The starting design is a 93-residue minibinder modelled against an AAA family ATPase from Vibrionaceae, of which the sequence here may be a single domain. The binder threads a strand between strands of the target and rests helices on the neighbouring surfaces. All structures and outcomes described here are predictions, with no experimental affinity measurements behind them.

Target sequence: MIIFIFPKKTSDFNYVYCGLRDEQGNTRTKDEQFKKFHNTWKRIDKLKRLKKWKNVISNFLEAELIDLFIKPSPIDPKKLYFDIIGFSKAFESLSSGQAIVLFVVSEIVANIRLDSLLLFDEPETHLHPNAISQLMNGIAELISEFESYCIIATHSPIIIQDMFSRDVLVISREENIPLVRNIGTESFGENLSVITEIVFGNRVIPKFYETTIKKLVNRHKTYDKVLEVMKEGNLPVSLNVRLYLQSLVNKKC

Starting binder: GETLADLIREFADDRGRRIILGAAPLVVRHALPDVPDEEFAPEVRRDADATRGRRPSRQDIVDALERILSRHADRLSPGADEMLVLIVMAPHH

Predicted starting complex, target first:
């Protein structure tokens, strides 16, 4: 969910929602999103932002695909125009994640102005991890250019990993008492496992693969037999799994 | 009564207070989904007024969120062992 809050010259204030759900809470189909997009690209064109839009979406779409729908004007080759037929063709080749990122970023480009506030409510629930990174890059570029702000509510360590710790607040419960704290260590570029442990506490829920390895040790007993069962083909078993397996076998001995 | 949308309109020209006013709806939606806006608006107003004329610090945001959540601790959503993370992005270079 995205909420735009613009500074007012008068009593009017603009709120724009650009999430995947309609007013009734139903997830829009790809066709319903495409129809809504019609007003979005027209507004981008009226605001003379086609070049800005092309630059931002180049962070996650191939140039060959973009060239299908954002083209040099036949009248003035220094200007761009939107080709709706070309867009329909390009749209057929988009993944669902690419389409979501495109629609969200396009809605931002159509509505953002100086001193805007963007609100995102768990954007990761609809996006593959790669698409999350693409969205975050697009947002960062737009808030920088328009001197704007963004607040994201998230449970995703992937989003946290892209942020400096000074930008991250953790809201938690301890014995039903709410706590709001800084993350306490640098999150930017940190290991996802470290971020998960720091943010969600030291209470480690056994991972499925750890449970699987324990069952294999119980059945096959030795490091070599368990490792042999895991090795199918030429792919090596990860170092992390080998270290964990060794620790389990050592404890039994 | 006064809603969070009414407060956002009133303080829309103050960059710092917009961050507090924007964070409150996100937190309330996750932690207190059954509590109507009218119960939070006076608290959000108090915290916004306390920062009037200055930019709120990170600690001001933390304190405001903790006050709101603590006052309604008995109404927190069951299964809120899940943590919520707020990321506040500003224009930086």
């Amino acid at each position: 969910m995205i909420i735009f809050i613009f500074p007012k010259k008068t009593s009017d204030f603009n709120y724009v929602y650009c999430g995947l759900r309609d007013e009734q809470g139903n997830t829009r189909t790809k066709d319903e999103q495409f129809k809504k997009f019609h007003n979005t690209w027209k507004r981008i064109d009226k605001l003379k932002r086609l070049k800005k839009w092309k630059n931002v979406i180049s962070n996650f779409l191939e140039a060959e695909l973009i060239d299908l729908f954002i083209k040099p004007s036949p009248i003035d080759p220094k200007k761009l125009y939107f080709d709706i037929i070309g867009f329909s063709k390009a749209f057929e080749s988009l993944s669902s994640g690419q389409a979501i990122v495109l629609f969200v970023v396009s809605e931002i480009v159509a509505n953002i102005r100086l001193d805007s506030l963007l609100l995102f409510d768990e954007p990761e629930t609809h996006l593959h991890p790669n698409a999350i990174s693409q969205l975050m890059n697009g947002i960062a570029e737009l808030i920088s250019e328009f001197e704007s702000y963004c607040i994201i509510a998230t449970h995703s360590p992937i989003i946290i990993q892209d942020m400096f710790s000074r930008d991250v607040l953790v809201i938690s419960r301890e014995e039903n008492i709410p706590l709001v704290r800084n993350i306490g260590t640098e999150s930017f570029g940190e290991n996802l496992s470290v971020i998960t442990e720091i943010v969600f506490g030291n209470r480690v829920i056994p991972k499925f693969y750890e449970t699987t390895i324990k069952k294999l040790v119980n059945r096959h007993k030795t490091y070599d037999k368990v490792l042999e069962v895991m090795k199918e083909g030429n792919l090596p078993v990860s170092l992390n799994v080998r270290l964990y397996l060794q620790s389990l076998v050592n404890k039994k001995c | 009564g006064e809603t969070l949308a009414d407060l956002i309109r009133e303080f829309a020209d103050d960059r710092g207070r917009r961050i507090i006013l924007g964070a409150a709806p996100l937190v309330v939606r996750h932690a207190l989904p059954d509590v109507p806006d009218e119960e939070f608006a006076p608290e959000v107003r108090r915290d916004a007024d306390a920062t009037r004329g200055r930019r709120p610090s990170r600690q001001d945001i933390v304190d405001a969120l903790e006050r709101i959540l603590s006052r309604h601790a008995d109404r927190l959503s069951p299964g809120a062992d899940e943590m919520l993370v707020l990321i506040v992005m500003a224009p930086h270079h």

The binder's strand, M83 to M89, makes backbone hydrogen bonds with target C150, I152 and T154 on one side and D167, L169 and I171 on the other. The binder's second helix forms salt bridges with target D115 and D121, while its fourth helix lies across target L169, I171 and V180. All substitutions are in the binder, and residues numbered above 93 always belong to the target. Each trial is compared with the current lead, initially this design.

Trial 1 combines H30V, M89Y and A90Y, and is predicted to diminish binding. In the current lead, binder H30 hydrogen-bonds to target D121, M89 nestles among target M136, A140, I143, C150 and M163, and A90 touches target Y149. Valine cannot make that hydrogen bond, and tyrosine may be too rigid for the methionine's pocket. The variant cannot be placed reliably, however, so both explanations are conjecture.

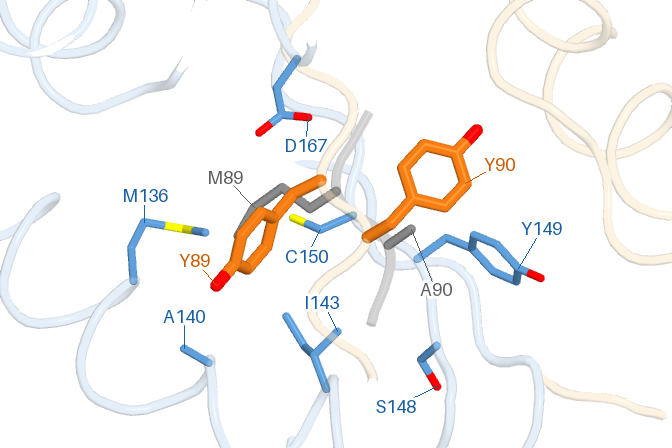
M89Y and A90Y near target M136, I143 and Y149, with old side chains in gray, new ones in orange and target residues in blue. Dashes in these pictures mark polar contacts in a single prediction; the text follows the consensus of the predictions, so the two can differ.

Trial 2 makes L69Y, L84E and P91Q, and predicted affinity decreases sharply. Binder L69 originally meets target I171 and V180, L84 sits against A153, H155 and I171, and P91 rests on E147 and Y149. No dependable structure emerges for the variant. Burying a glutamate in the largely nonpolar surroundings of L84 is a plausible cost, though its effect is not isolated.

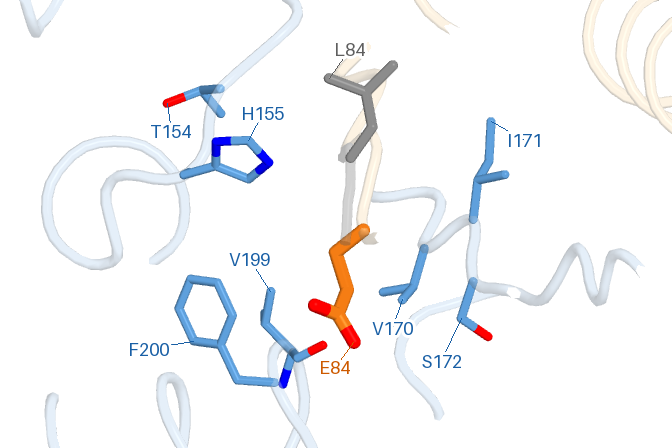
L84E beside target T154, H155, V170 and I171.

Trial 3 introduces R58K, S70E and A90L, and ranks about the same. The lysine retains the arginine's hydrogen bond to the backbone of target R166, the leucine meets Y149 as alanine does, and the glutamate adds a contact with P178. The interface appears to accommodate this set without net benefit, and the starting design remains the current lead.

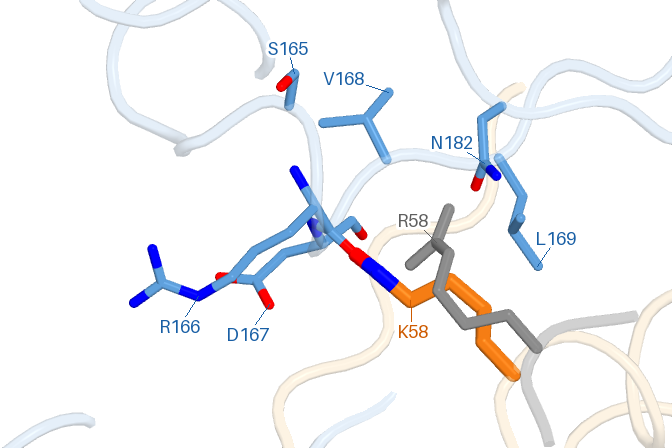
R58K with target R166, D167 and L169.

Trial 4 brings V62A, S77A and H93R, which together are predicted to boost binding. Binder position 62 shifts its contact from target L169 to V180, position 77 keeps its backbone hydrogen bond to R173, and R93 finds no lasting partner. Nearby, binder A73 and D81 gain backbone hydrogen bonds to target N176 and R173, respectively. The fourth helix and following loop may therefore settle better, although no single substitution can be credited. All three are carried forward.

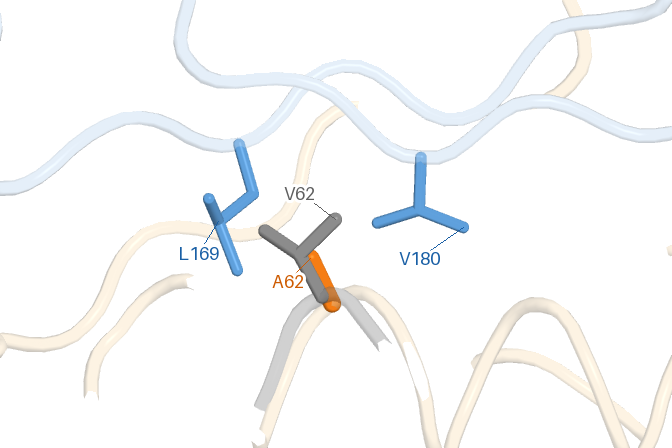
V62A next to target L169 and V180.

Trial 5 tests I87W alone, and the predicted effect is negative. In the middle of the binder's strand, isoleucine contacts target T154, I159 and M163. Tryptophan keeps the backbone bond to I152 and now touches M136, I152 and M163, but the recently gained loop bonds to N176 and R173 disappear. The large ring may fit only by disturbing how the rest of the binder sits.

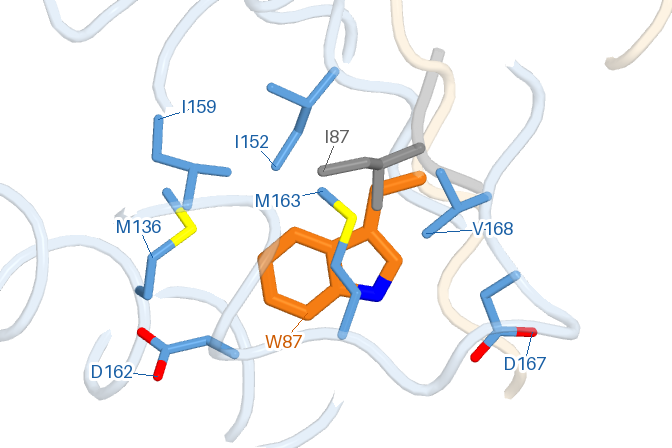
I87W among target M136, I152, I159 and M163.

Trial 6, with A62S, L76Q and P78V, ranks far worse. In the current lead, binder A62 touches target V180, L76 covers P178, and P78 only grazes R173. Making the first two side chains polar could weaken their hydrophobic contacts, and removing proline could loosen the loop. Without a trustworthy model of the complex, these possibilities remain open.

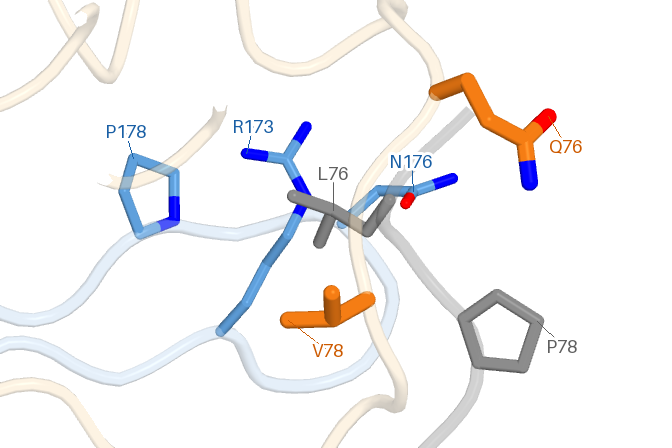
L76Q and P78V near target R173, N176 and P178.

Trial 7 makes the single substitution L76W, which is expected to hurt binding. Where leucine touches target P178, tryptophan also reaches S172 and R173 and makes a backbone hydrogen bond to the latter. Meanwhile, binder D81 loses its backbone pairing with R173, M83 leaves I171, and R18 loses its hydrogen bond to D115. The wider local contact apparently does not repay those losses.

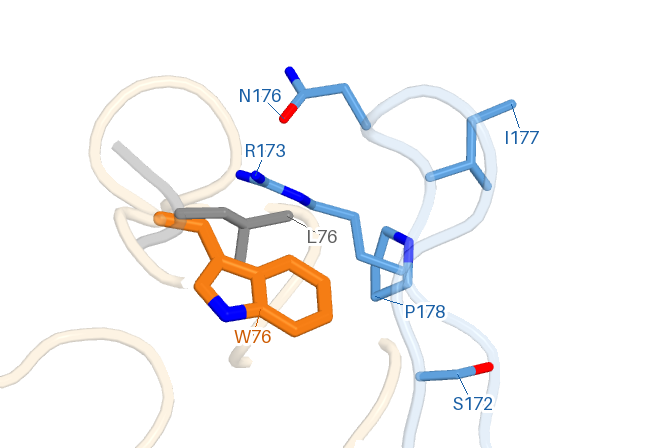
L76W alongside target S172, R173 and P178.

Trial 8 is E66Q, and predicted affinity increases. On the binder's fourth helix, glutamate hydrogen-bonds to the backbone of target V180, whereas glutamine bonds to the backbones of both P178 and V180. An amide can donate as well as accept hydrogen bonds, which probably suits this strand edge better than a carboxylate that only accepts. Elsewhere, binder R55 gains a salt bridge to E147 while R18 loses one to D115. E66Q joins the current lead.

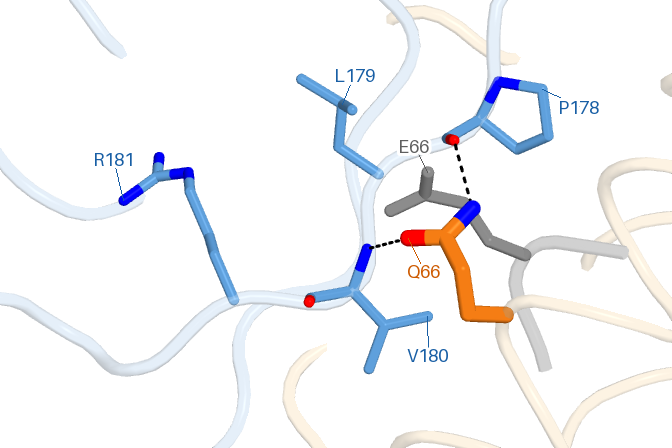
E66Q beside target P178, L179 and V180.

Trial 9 introduces R58M and is expected to help binding. The arginine makes a salt bridge with target D167 and a hydrogen bond to the backbone of R166. Methionine gives up both and lies against D167 and L169, while binder I61 also reaches L169 and R18 recovers its salt bridge to D115. Nonpolar cover over L169 may be worth more than polar bonds that compete with water. The substitution is kept.

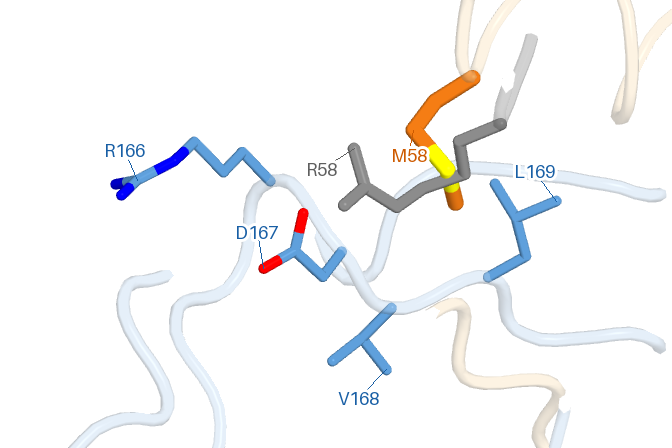
R58M against target R166, D167 and L169.

Trial 10 combines L26S, L69V and A90I, and the predicted effect is strongly negative. Binder L26 spans target D121, I151 and A153, but serine holds none of them. The new valine still reaches P178, and the isoleucine still meets Y149. The whole binder shifts, separating its I8 from target F13 and breaking the salt bridge between its R15 and D115. Loss of the leucine anchor is a likely contributor, though the other substitutions may share the blame.

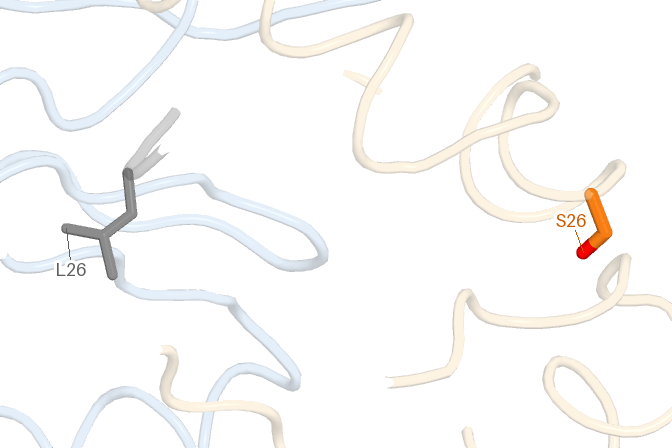
L26S, with the old binder superimposed on the new pose and no target residue near enough to draw.

Trial 11 tests L65Y, which ranks worse. Both leucine and tyrosine contact target V180. Elsewhere the exchanges are mixed: binder A23 gains target I151, for example, while binder V27 loses I171. The contacts offer no clear explanation, though the site may prefer a smaller aliphatic side chain.

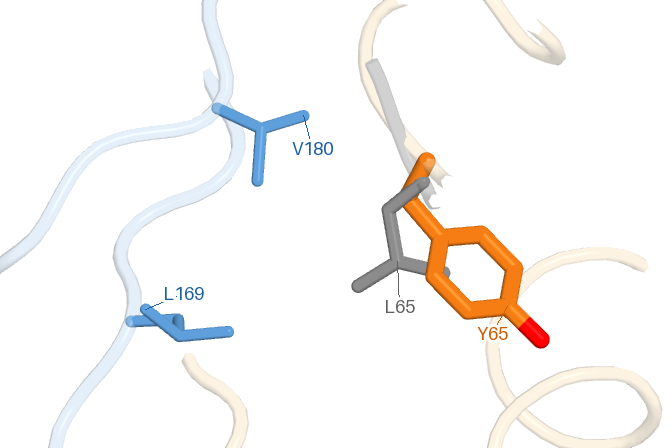
L65Y near target L169 and V180.

Trial 12 pairs A12V with L76R and is predicted to diminish binding greatly. Binder position 12 has little contact with the target in either form. L76, by contrast, lies against target R173 and P178, and arginine replaces that packing with a positive charge close to R173. Repulsion and lost hydrophobic contact are the likeliest reasons, although A12V is not tested separately.

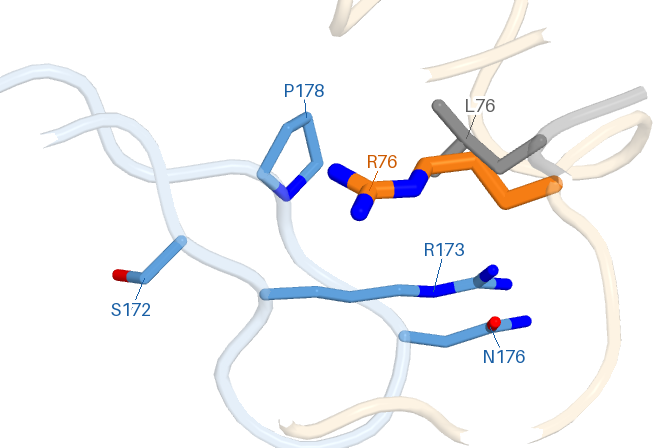
L76R with target S172, R173, N176 and P178.

Trial 13 makes L21V and A90P, and the predicted effect is positive. Neither residue at binder position 21 engages the target consistently. Proline keeps the alanine's contact with target Y149 and adds D167, perhaps also steadying the exit from the strand by restricting its backbone. Binder R18 and A23 gain contacts with L117 and I151, respectively, and R93 bonds to the backbone of D162. With gains near both substitutions, either could matter, and both enter the current lead.

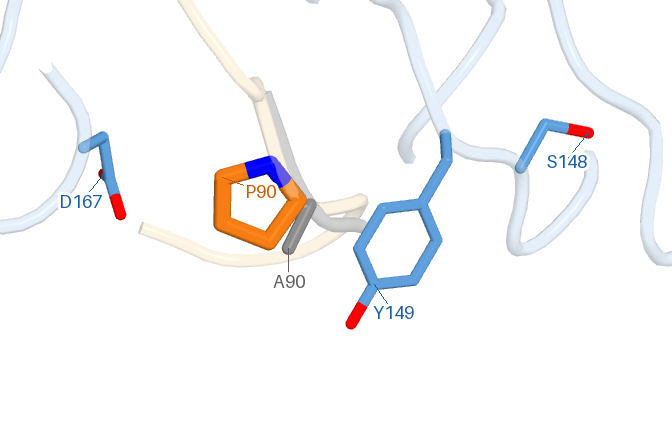
A90P beside target S148, Y149 and D167.

Trial 14 applies I87W to this updated design, and predicted affinity decreases. Isoleucine pairs its backbone with target I152 and points toward I160 and M163. Tryptophan instead pairs with D167 and lies against Y149, while binder M89 loses I143 and C150. This suggests that the ring displaces the strand from its usual arrangement, a different disturbance from that in trial 5 but consistent with excess bulk.

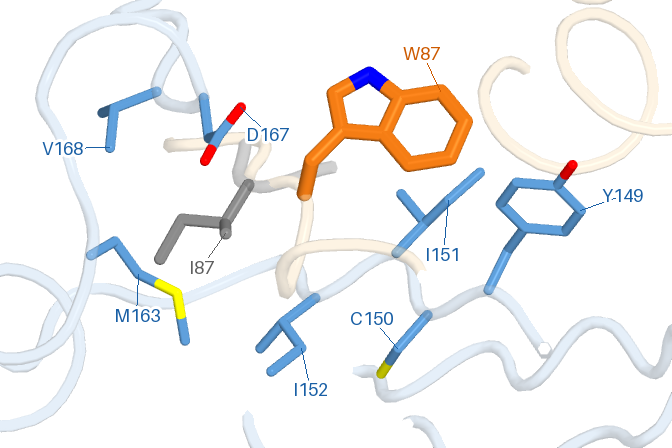
I87W with target Y149, I152, M163 and D167.

Trial 15 combines L65Q and L69Y, and is expected to hurt binding severely. In the current lead, these leucines on the fourth helix cover target V180 and P178, respectively. The variant has no reliably modelled placement. A polar amide and a bulky ring together may spoil the helix's hydrophobic face.

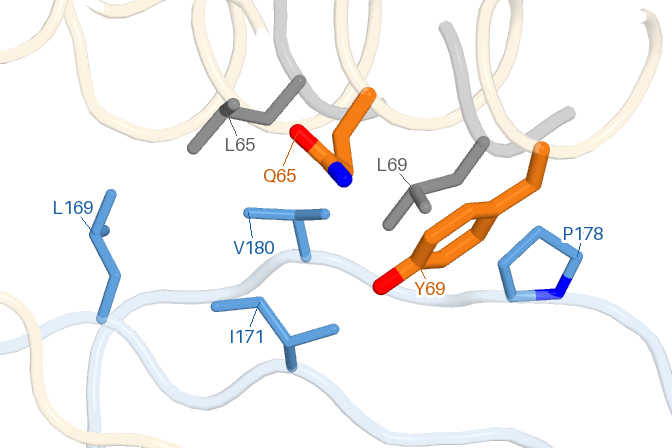
L65Q and L69Y, with the variant overlaid on the earlier design's pose, near target L169, I171, P178 and V180.

Trial 16, with D13G and I87F, ranks far worse. Phenylalanine makes only glancing contact with the target, losing the isoleucine's backbone bond to I152 and its close fit against I160 and M163. Binder D13 has no stable target partner, and glycine merely brushes target F13, but nearby binder R15, R18 and I19 lose packing. A poorly fitting ring would agree with the tryptophan results, and a more flexible loop could add to the damage.

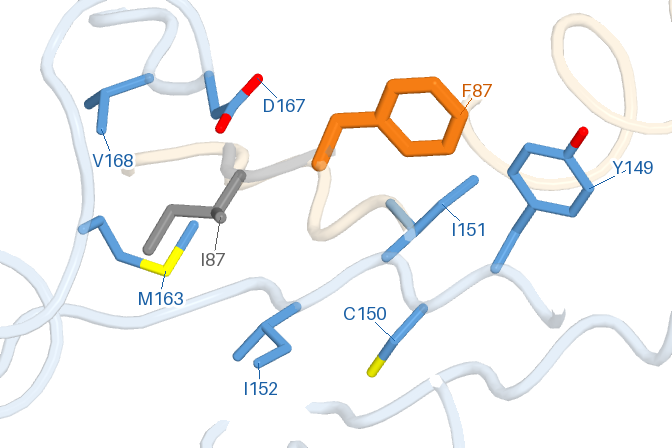
I87F among target C150, I151, M163 and D167.

Trial 17 introduces G22I, P78D and I87K, and predicted affinity decreases steeply. The new isoleucine reaches target I5, L117 and L119, while binder position 78 stays at the fringe of R173. Lysine retains contact with M163 but loses I160 and the backbone bond to I152. A charge in this hydrophobic site plausibly outweighs the added contacts, though extra bulk at binder position 22 could itself be disruptive.

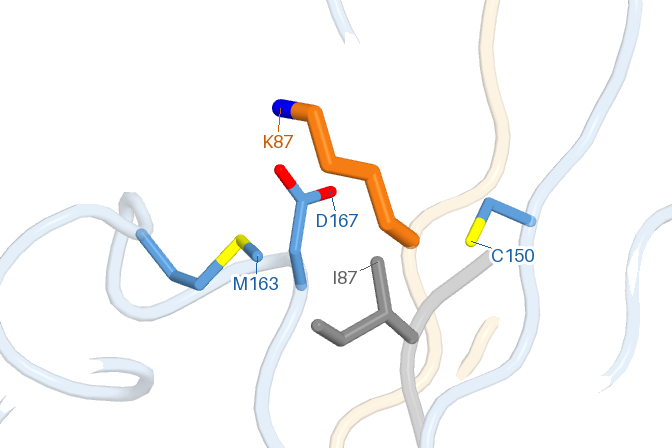
I87K near target C150, M163 and D167, with the old binder superimposed on the new pose.

The best design overall is the one from trial 13, which ranks far better than the start and has a confidently predicted interface. It carries L21V, R58M, V62A, E66Q, S77A, A90P and H93R.

Final binder: GETLADLIREFADDRGRRIIVGAAPLVVRHALPDVPDEEFAPEVRRDADATRGRRPSMQDIADALQRILSRHADRLAPGADEMLVLIVMPPHR

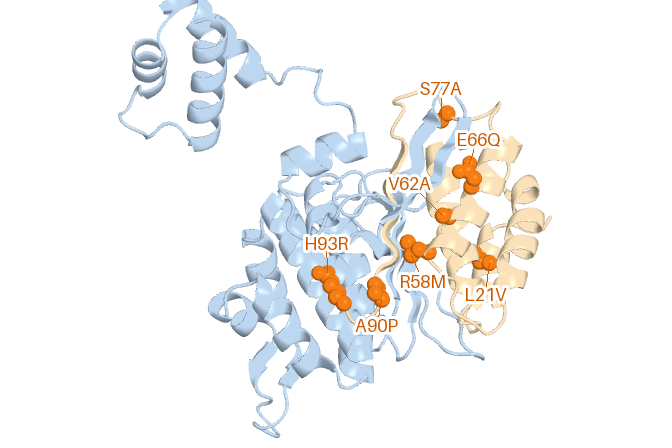
The whole final complex, with the target pale blue, the binder pale orange and side chains that differ from the start shown as orange spheres.

Against this target, the predictions favor a binder strand that pairs along both edges and presents nonpolar side chains, notably L84, I87 and M89. Isoleucine at 87 ranks above tryptophan in both backgrounds tested, and combinations containing phenylalanine or lysine there also fare poorly. Proline suits the strand's exit at 90, although its benefit is seen only alongside L21V. On the second helix, the favored designs keep L26 against target I151, with R18, R29 and H30 serving the acidic target residues D115 and D121.

Along the fourth helix and following loop, the predictions favor methionine at 58 over target L169, glutamine at 66 to bond with the target backbone, and leucines at 65, 69 and 76 over target V180 and P178. They argue against large aromatics at binder positions 65, 76 and 87. Less directly, since the evidence comes from combined substitutions, they also disfavor charges on the strand's buried positions, a positive charge beside target R173, and polar replacements for the leucine anchors.